Nanobody Mutations Against a Kocuria HAD Domain Protein

A tryptophan, the second of an adjacent pair, is the most distinctive residue of this site on our target, a HAD domain-containing protein from Kocuria. The binder is a nanobody. Every structure and binding outcome here is computed, not measured.

Target: MLTIACDIDGVLQPMDPLQTRHLSSLIKLPDVQHGTILTQHAADALREWQRVPGVRLLWHTTWRSPYTDDLTEALQMPAIDHFATDEQFLRPVPGFMWWKLAAVVHWLRHTATADDHLIWIDDDISDARENGEISDLVITDPRLHLISPSLELGLMPQDLGEIQQLIQLLA

Starting nanobody: QVQLVESGGGLVRTGGSLRLSCAASGSTLRSFSVKWYRQAPGLQREWIATIKRNGKTYYASSVEGRFTGSRENEETVYLYLNNLEPEDTAVYYCEVDPFSSPLSYWGQGTQVTVSS

Predicted complex (target, then binder):
């Protein structure tokens, strides 16, 4: 089974949306999280991923309910569950500086089979790798696929193409 | 658990400067990325800067070259606002990404008012 663990800020929501205008129209959601702006191409991709047989789409974000539900409601999509449990979100794990990484490593070690794959989409992945905060053993796990958009722009067409190729190969 | 406190706002004339501070009560910010936002009355919240835990900085195009974020100590993240214009008038907020433990998402904000 292919799981997609998706962040919102710096992924679906570009932090500087004016820089994205030549690539995608914008969806403005003034009543979500005190004003949320998504790129159209990222929202369209999210909808497509939710419909693919053999794909499990999950949030991996500091946005929790009800804010994630407000977002899917505004996008007229079915609710999306969370990759991390409330316990994983709320409790520090000794030896991990990043709660999102701790949840991914737990999934690799204790949940996933050899035939399971994870696409992890988060703008912070690039900096965590540069800082040596993700071990080489995790980075090279063949079940894990890392997508790290620029926080200013969010998901770019190149990122979306790479994700679509993984879906075609692994779903 | 931990709350964010913004400070350093005030009234300043066009062309003036201010230094904003973001601190966490009872903790340090060394291991957190800090984001700055602003919101003027009747407008949507605008992201303006991110200061990563490794010291890398990112700026919205609307403020690049005028605003500078820095980590000068382990407890506080600063945002230097230079060459202020009336359009910079807003409530300024800091936010952290909970990296190793949960923190409050937003502080109460600090008002910046730029007079002509």
């Amino acid at each position: 089974m292919l799981t997609i663990a998706c962040d919102i800020d710096g992924v679906l929501q570009p932090m500087d949306p004016l820089q994205t205008r030549h690539l995608s129209s914008l969806i403005k959601l003034p009543d979500v999280q005190h004003g949320t702006i998504l790129t159209q191409h990222a929202a369209d991709a999210l909808r497509e991923w939710q419909r693919v047989p053999g794909v499990r789409l999950l949030w991996h974000t500091t946005w929790r309910s009800p804010y994630t539900d407000d977002l899917t409601e505004a996008l007229q999509m079915p609710a999306i569950d969370h990759f991390a449990t409330d316990e994983q979100f709320l409790r520090p794990v000794p030896g991990f500086m990043w709660w999102k990484l701790a949840a991914v490593v737990h999934w690799l070690r204790h949940t996933a089979t050899a035939d399971d794959h994870l696409i992890w989409i988060d703008d912070d992945i690039s900096d965590a790798r540069e800082n040596g905060e993700i071990s080489d053993l995790v980075i090279t796990d063949p079940r894990l696929h890392l997508i790290s958009p620029s926080l200013e722009l969010g998901l770019m067409p190149q990122d979306l193409g790479e994700i679509q190729q993984l879906i075609q190969l692994l779903a | 658990q931990v709350q964010l406190v913004e400070s350093g706002g005030g009234l300043v004339r066009t062309g003036g400067s201010l230094r904003l501070s973001c601190a966490a009560s009872g903790s340090t910010l060394r291991s957190f990325s800090v984001k700055w936002y602003r919101q003027a009355p009747g407008l949507q919240r605008e992201w303006i800067a991110t200061i990563k835990r490794n010291g890398k900085t990112y700026y919205a195009s609307s403020v690049e070259g005028r605003f500078t974020g820095s980590r000068e100590n382990e407890e506080t993240v600063y945002l230097y606002l230079n060459n202020l214009e009336p359009e910079d008038t807003a409530v300024y907020y800091c936010e952290v990404d909970p990296f190793s433990s949960p923190l409050s998402y937003w502080g109460q904000g600090t008002q910046v008012t730029v007079s002509s």

That tryptophan is target W99, which meets the binder's CDR3 loop, while CDR2 faces the acidic target residues D124, D127, E130 and E133. Numbering runs sequentially along each chain, not by an antibody scheme. Each variant mutates the running best, initially the starting nanobody, and its mutations are kept only if predicted binding improves.

1. Q: Binder Y58 in CDR2 rests on target L151, and Y105 in CDR3 grazes target T62. Is the Y58->F/Y105->W variant predicted to be a stronger binder? A: No, far weaker. F58 contacts target L151 and E152, W105 finds no steady partner, and binder W47 loses target L151. Either mutation could be responsible.

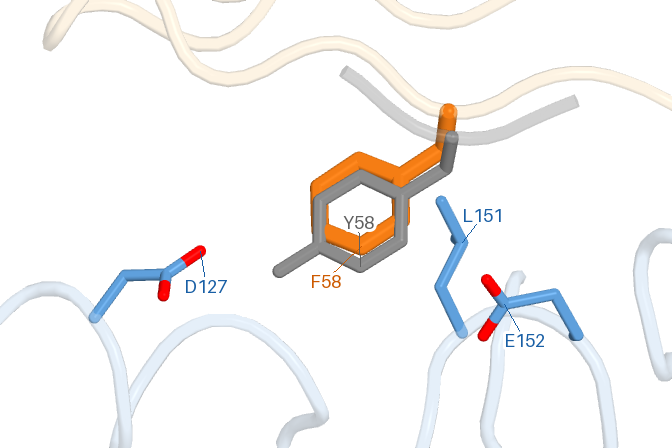
Y58->F beside target D127, L151 and E152, with the old side chain gray, the new one orange and target residues blue. Dashes in these pictures mark polar contacts in a single prediction; the discussion ignores those that don't recur across predictions.

2. Q: Binder Y58 lies against target L151, and S101 in CDR3 brushes target P92. Rate Y58->F/S101->Y for predicted binding: helps, hurts, or neutral? A: Hurts badly. F58 again adds target E152, while Y101 holds no lasting contact. The missing hydroxyl at 58 or the bulk at 101 may be the cost.

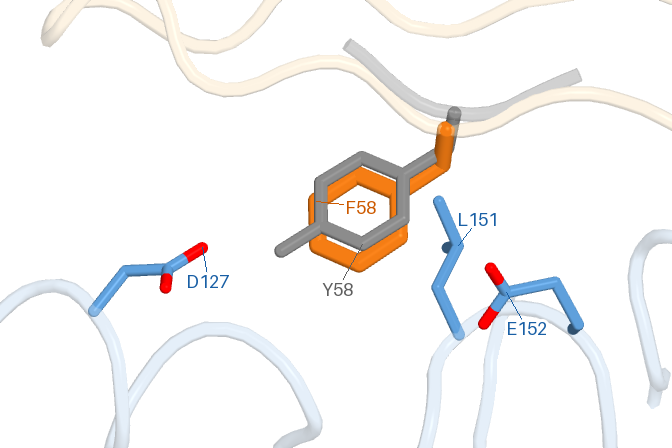
Y58->F with target D127, L151 and E152.

3. Q: Binder R53 in CDR2 forms a salt bridge with target E133, and F99 in CDR3 lies on target M97 and W98, its backbone hydrogen-bonded to target W99. What is the expected affinity change for R53->F/F99->Y? A: A decrease. The binder shifts, putting F53 on target W98 and Y99 on target F89. Losing the charge pair or adding a hydroxyl may unseat it.

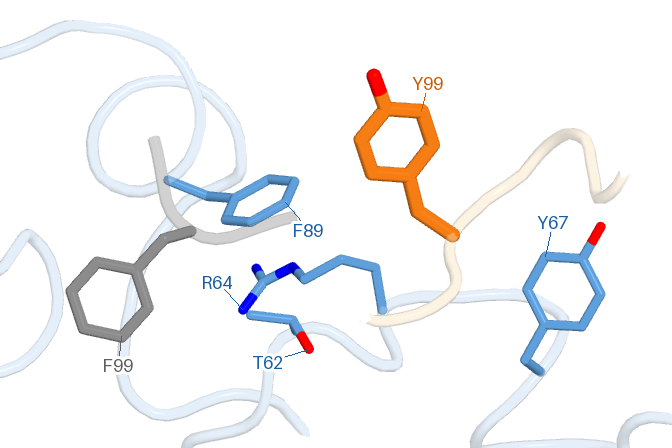
F99->Y near target T62, R64, Y67 and F89, with the old binder overlaid on the new pose.

4. Q: Binder Y105 only skims target T62. Is Y105->G predicted to bind more strongly? A: No, more weakly. G105 has no steady partner, the binder moves, and CDR3 loses its backbone hydrogen bonds to target M97 and W99. The tyrosine probably supports the loop's shape.

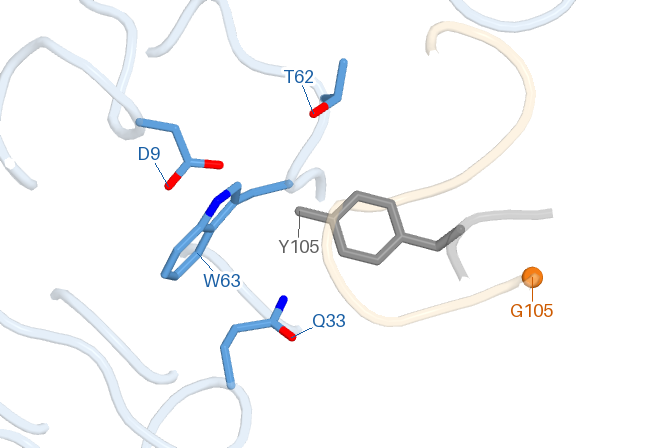
Y105->G with target D9, Q33, T62 and W63.

5. Q: Binder Y58 contacts target L151, and Y105 grazes target T62. Rate Y58->L/Y105->L for predicted binding: helps, hurts, or neutral? A: Hurts. L58 keeps target L151, L105 engages nothing steadily, and CDR2 loses polar links to target D124, D127 and N131. Hydrophobicity alone seems insufficient to replace this pair of tyrosines.

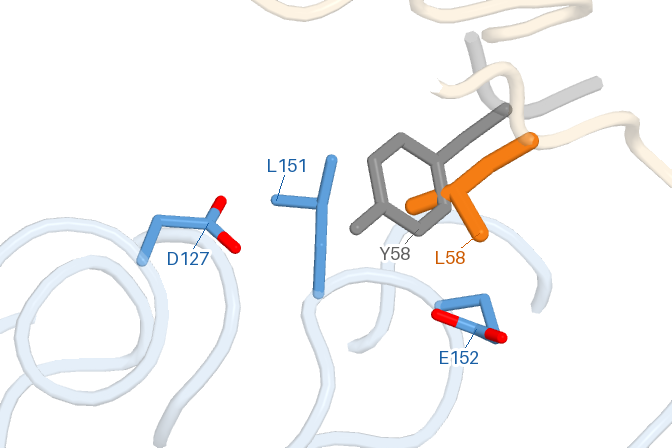
Y58->L with target D127, L151 and E152.

6. Q: Binder S100 in CDR3 shares a backbone hydrogen bond with target M97. What is the expected affinity change for S100->E? A: An increase, making this the running best. E100 trades that bond for contact with target P92, binder S101 gains a backbone hydrogen bond to target W99, and binder F99 reaches target E133. The glutamate forms no salt bridge, so the gain may come from reseating the loop.

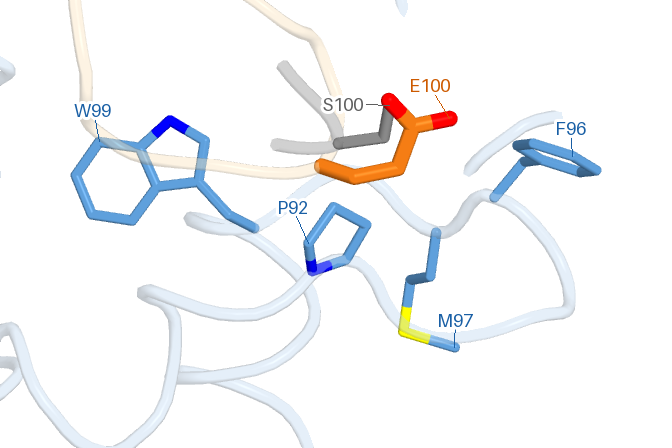
S100->E with target P92, F96, M97 and W99.

7. Q: Binder Y58 now hydrogen-bonds to target D127 besides touching L151, and F99 engages target M97, W98, W99 and E133. Is Y58->R/F99->T predicted to be a stronger binder? A: No, much weaker. R58 forms a salt bridge with target E152, but T99 merely brushes target F89 and L90. The new charge pair apparently cannot replace what the aromatic residues supply.

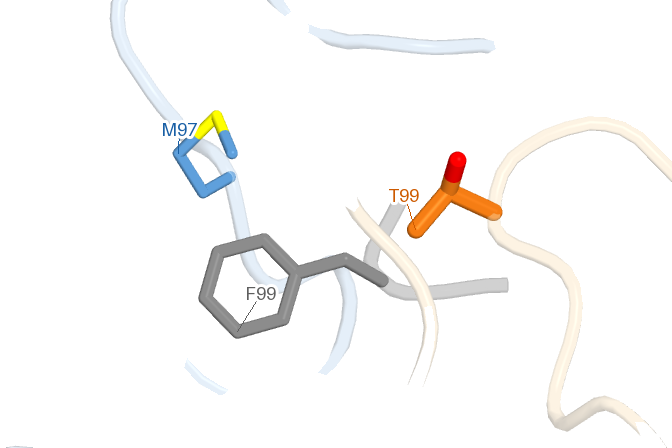
F99->T near target M97, with the old binder overlaid on the new pose.

8. Q: Binder Y58 holds target D127 and L151, while neighboring Y59 skims target E152. Rate Y58->R/Y59->F for predicted binding: helps, hurts, or neutral? A: Hurts greatly. R58 again pairs with target E152, F59 has no stable contact, and the binder shifts, pulling its F99 off target W98 and W99. A change in CDR2 seems able to disturb CDR3.

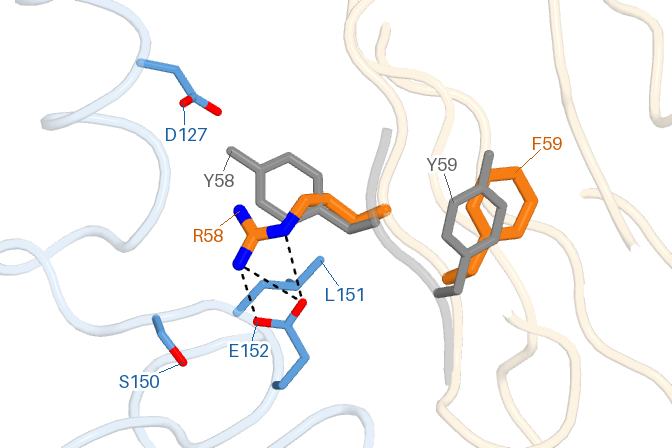
Y58->R/Y59->F with target D127, S150, L151 and E152.

9. Q: Binder F99 sits against target M97, W98 and E133. What is the expected affinity change for F99->K? A: A large decrease. K99 keeps target W98 and the backbone bond to W99, but loses M97 and E133. This spot probably prefers a nonpolar ring to a flexible cation, despite the acids nearby.

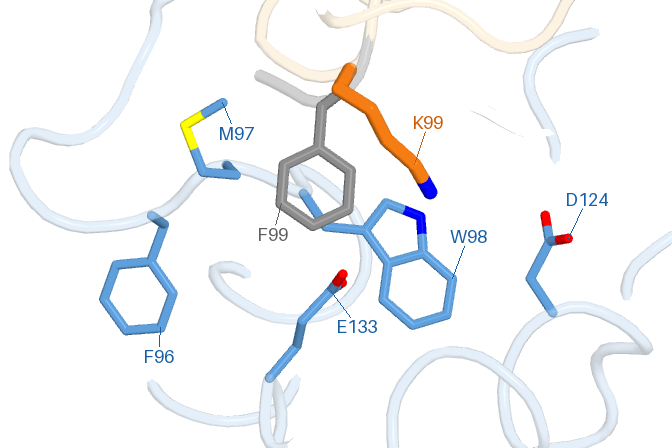
F99->K with target F96, M97, W98, D124 and E133.

10. Q: Binder S101 makes a backbone hydrogen bond to target W99. Is S101->K predicted to bind more strongly? A: No, far more weakly. K101 bonds to the backbone of target S65 but presses against target R64, and binder F99 loses most of its partners. Size and repulsion between positive charges are plausible causes.

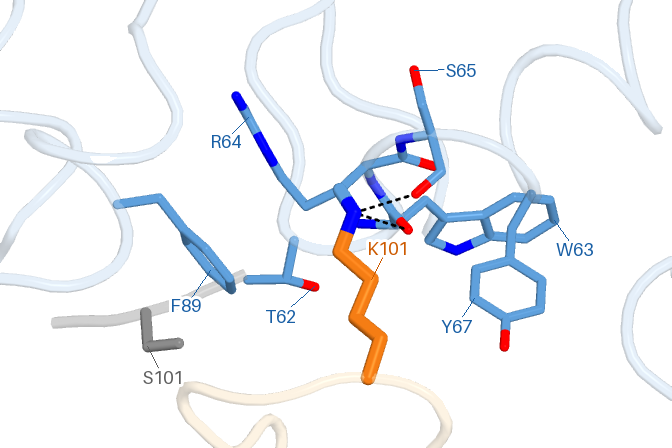
S101->K near target T62, R64, S65 and F89, with the old binder overlaid on the new pose.

11. Q: Binder Y58 meets target D127 and L151, and P102 in CDR3 rests on target W99. Rate Y58->V/P102->S for predicted binding: helps, hurts, or neutral? A: Hurts severely. The binder repositions, V58 touches only target E152, and S102 has no steady partner. The lost tyrosine contacts and a floppier loop could both contribute.

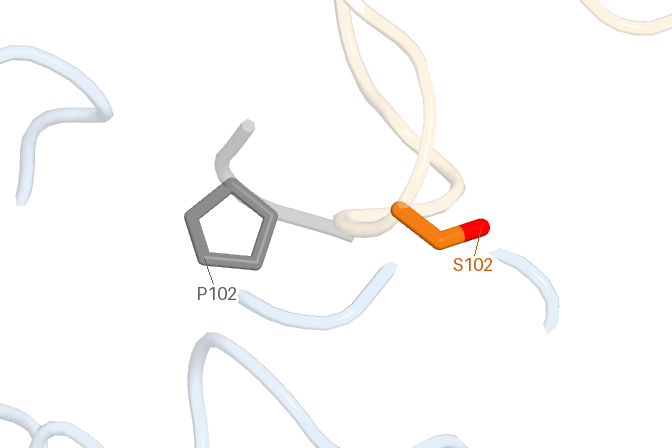
P102->S, with the old binder overlaid on the new pose and no target residue near enough to draw.

12. Q: Binder D97 in CDR3 scarcely reaches target T62, and S101 has its backbone bond to target W99. What is the expected affinity change for D97->E/S101->A? A: An increase, and both mutations join E100 in the running best. E97 settles against target T62, and A101 keeps the backbone bond. Glutamate's longer reach may help, and serine's hydroxyl looks dispensable, but neither mutation is tested alone.

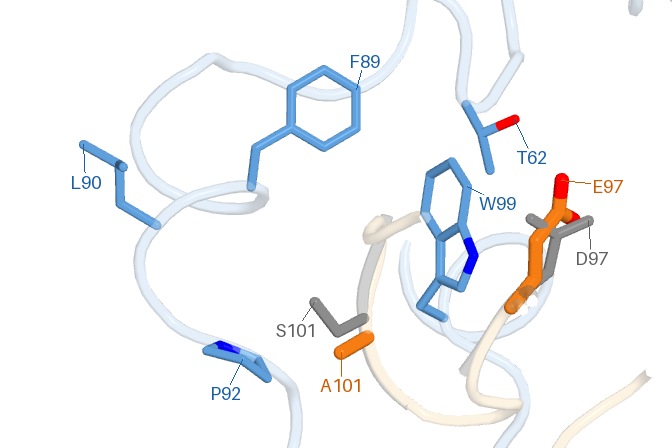
D97->E/S101->A with target T62, F89, L90, P92 and W99.

13. Q: Binder Y58 still bonds to target D127 and leans on L151. Is Y58->F by itself predicted to give a stronger binder? A: No, a weaker one. F58 keeps target L151 and adds E152, but cannot hydrogen-bond to D127. Only the hydroxyl is removed, so that bond is the likely difference.

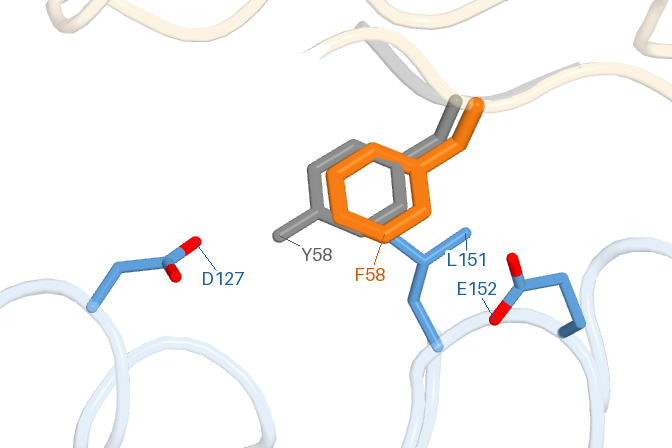
Y58->F with target D127, L151 and E152.

14. Q: In CDR2, binder R53 pairs with target E133, and N54 hydrogen-bonds to target N131. Rate R53->G/N54->V for predicted binding: helps, hurts, or neutral? A: About neutral, so the running best stays. G53 makes no steady contact, while V54 rests against target N131. These polar links may be worth little in competition with water, or new contacts may offset their loss.

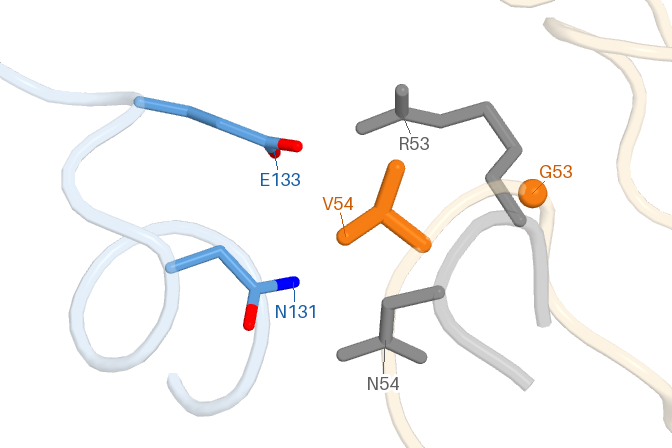
R53->G/N54->V with target N131 and E133.

15. Q: In CDR3, binder P98 grazes target W99, and E100 now lies on target F96. What is the expected affinity change for P98->D/E100->N? A: An increase, and both enter the running best alongside E97 and A101. D98 and N100 touch the target only lightly, so their own contacts do not explain it. The benefit may be indirect, since binder K35 gains a salt bridge with target D9 and binder A101 reaches target R91.

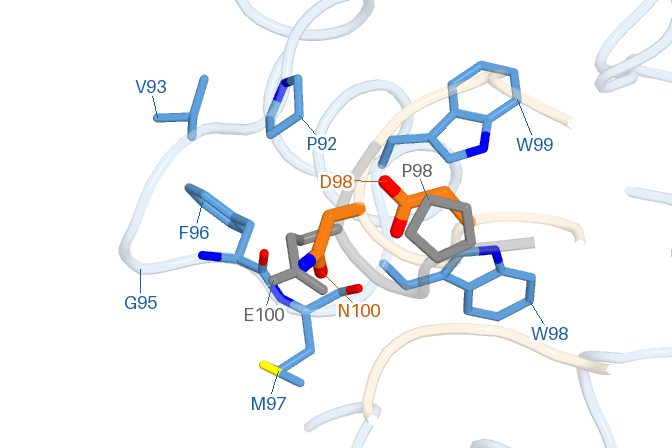
P98->D/E100->N with target P92, F96, M97, W98 and W99.

16. Q: Binder D98 brushes target P92 and W99, while P102 nestles among target R64, L90 and W99. Is D98->F/P102->G predicted to be a stronger binder? A: No, weaker. F98 finds no steady partner, G102 makes a backbone hydrogen bond with target F89, and binder K35 loses target D9. The new bond probably fails to repay the lost packing and salt bridge.

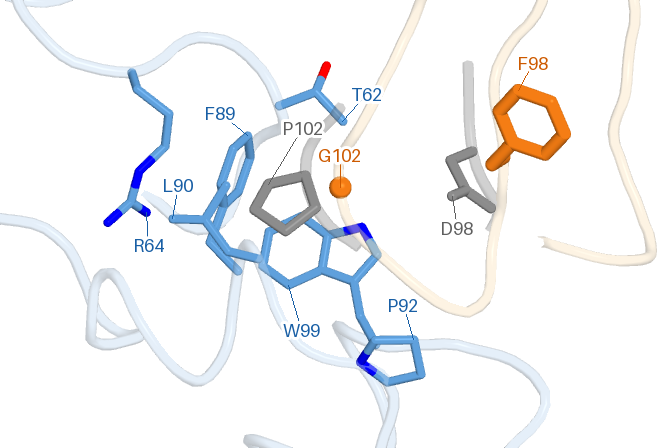
D98->F/P102->G with target R64, F89, L90, P92 and W99.

17. Q: Binder N100 lightly touches several target residues from F89 to W99, and P102 contacts target R64, L90 and W99. Rate N100->W/P102->F for predicted binding: helps, hurts, or neutral? A: Hurts badly. W100 meets target P94, G95 and M97, while F102 keeps proline's partners and adds target T62 and a backbone bond to L90. These contacts do not explain the drop. Bulk may strain the loop, as binder L103 loses target P92 and binder W106 loses target H34.

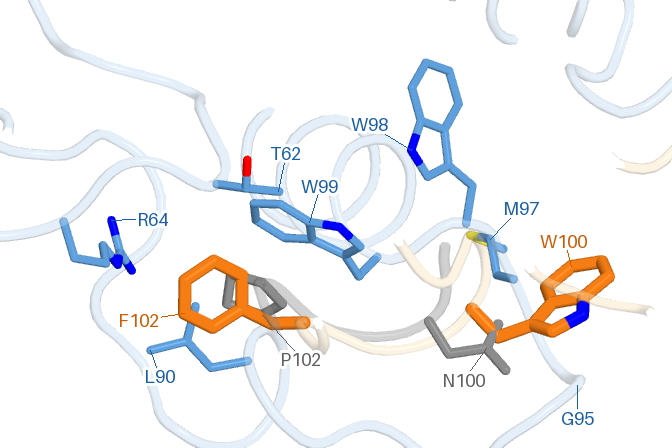
N100->W/P102->F with target T62, R64, L90, G95, M97 and W99.

18. Q: Binder A101 fits against target R91 and P92, and P102 against target R64, L90 and W99. What is the expected affinity change for A101->L/P102->L? A: A large decrease. L101 has no lasting contact, and L102 keeps only target L90. This stretch seems to need compact residues, proline's stiffness, or both.

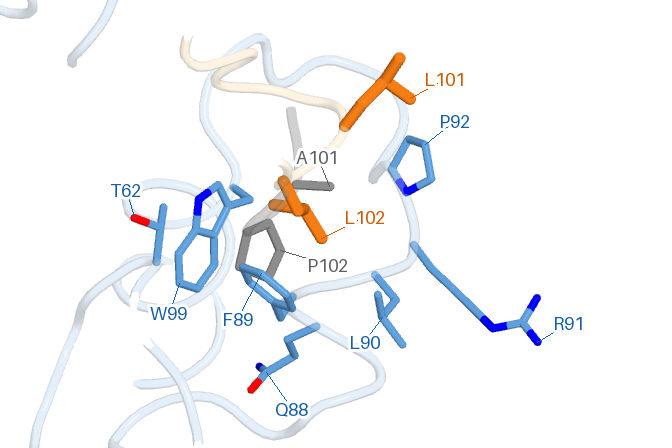
A101->L/P102->L with target F89, L90, R91, P92 and W99.

The overall best is variant 15, which differs from the start by D97->E/P98->D/S100->N/S101->A. It is predicted to bind far better than the starting nanobody, and its interface is modelled with confidence.

Final nanobody: QVQLVESGGGLVRTGGSLRLSCAASGSTLRSFSVKWYRQAPGLQREWIATIKRNGKTYYASSVEGRFTGSRENEETVYLYLNNLEPEDTAVYYCEVEDFNAPLSYWGQGTQVTVSS

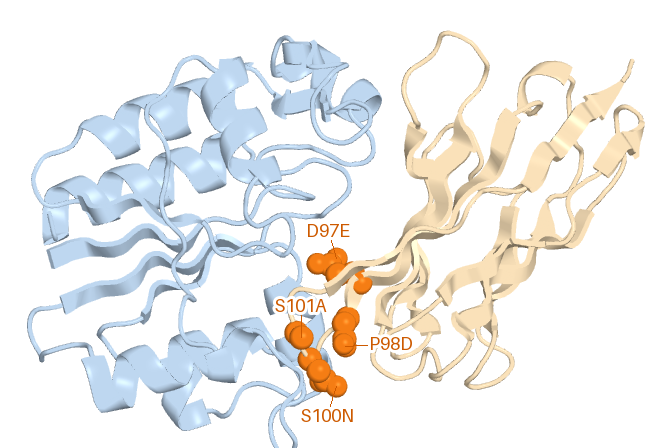
The whole final complex, with the target pale blue, the binder pale orange and side chains that differ from the start as orange spheres.

What does this target want from a binder? The predictions favor tyrosine at binder position 58, joining target D127 and L151, and phenylalanine at 99, against target M97 and W98. Around F99 they favor a CDR3 with glutamate at 97 reaching target T62, aspartate at 98, asparagine at 100, a small residue at 101, proline at 102 on target W99, and tyrosine at 105. Much of that evidence comes from paired mutations.

The modelled interface also rests on binder K35, K52 and K56 pairing with target acids, and on framework Y37 and W47 covering target M15, though no variant tests these. Binder R53 and N54 appear more forgiving. The predictions disfavor lysine at 99 or 101, bulky replacements at 101 and 102, and giving up the hydroxyl of Y58, even where the change adds new contacts.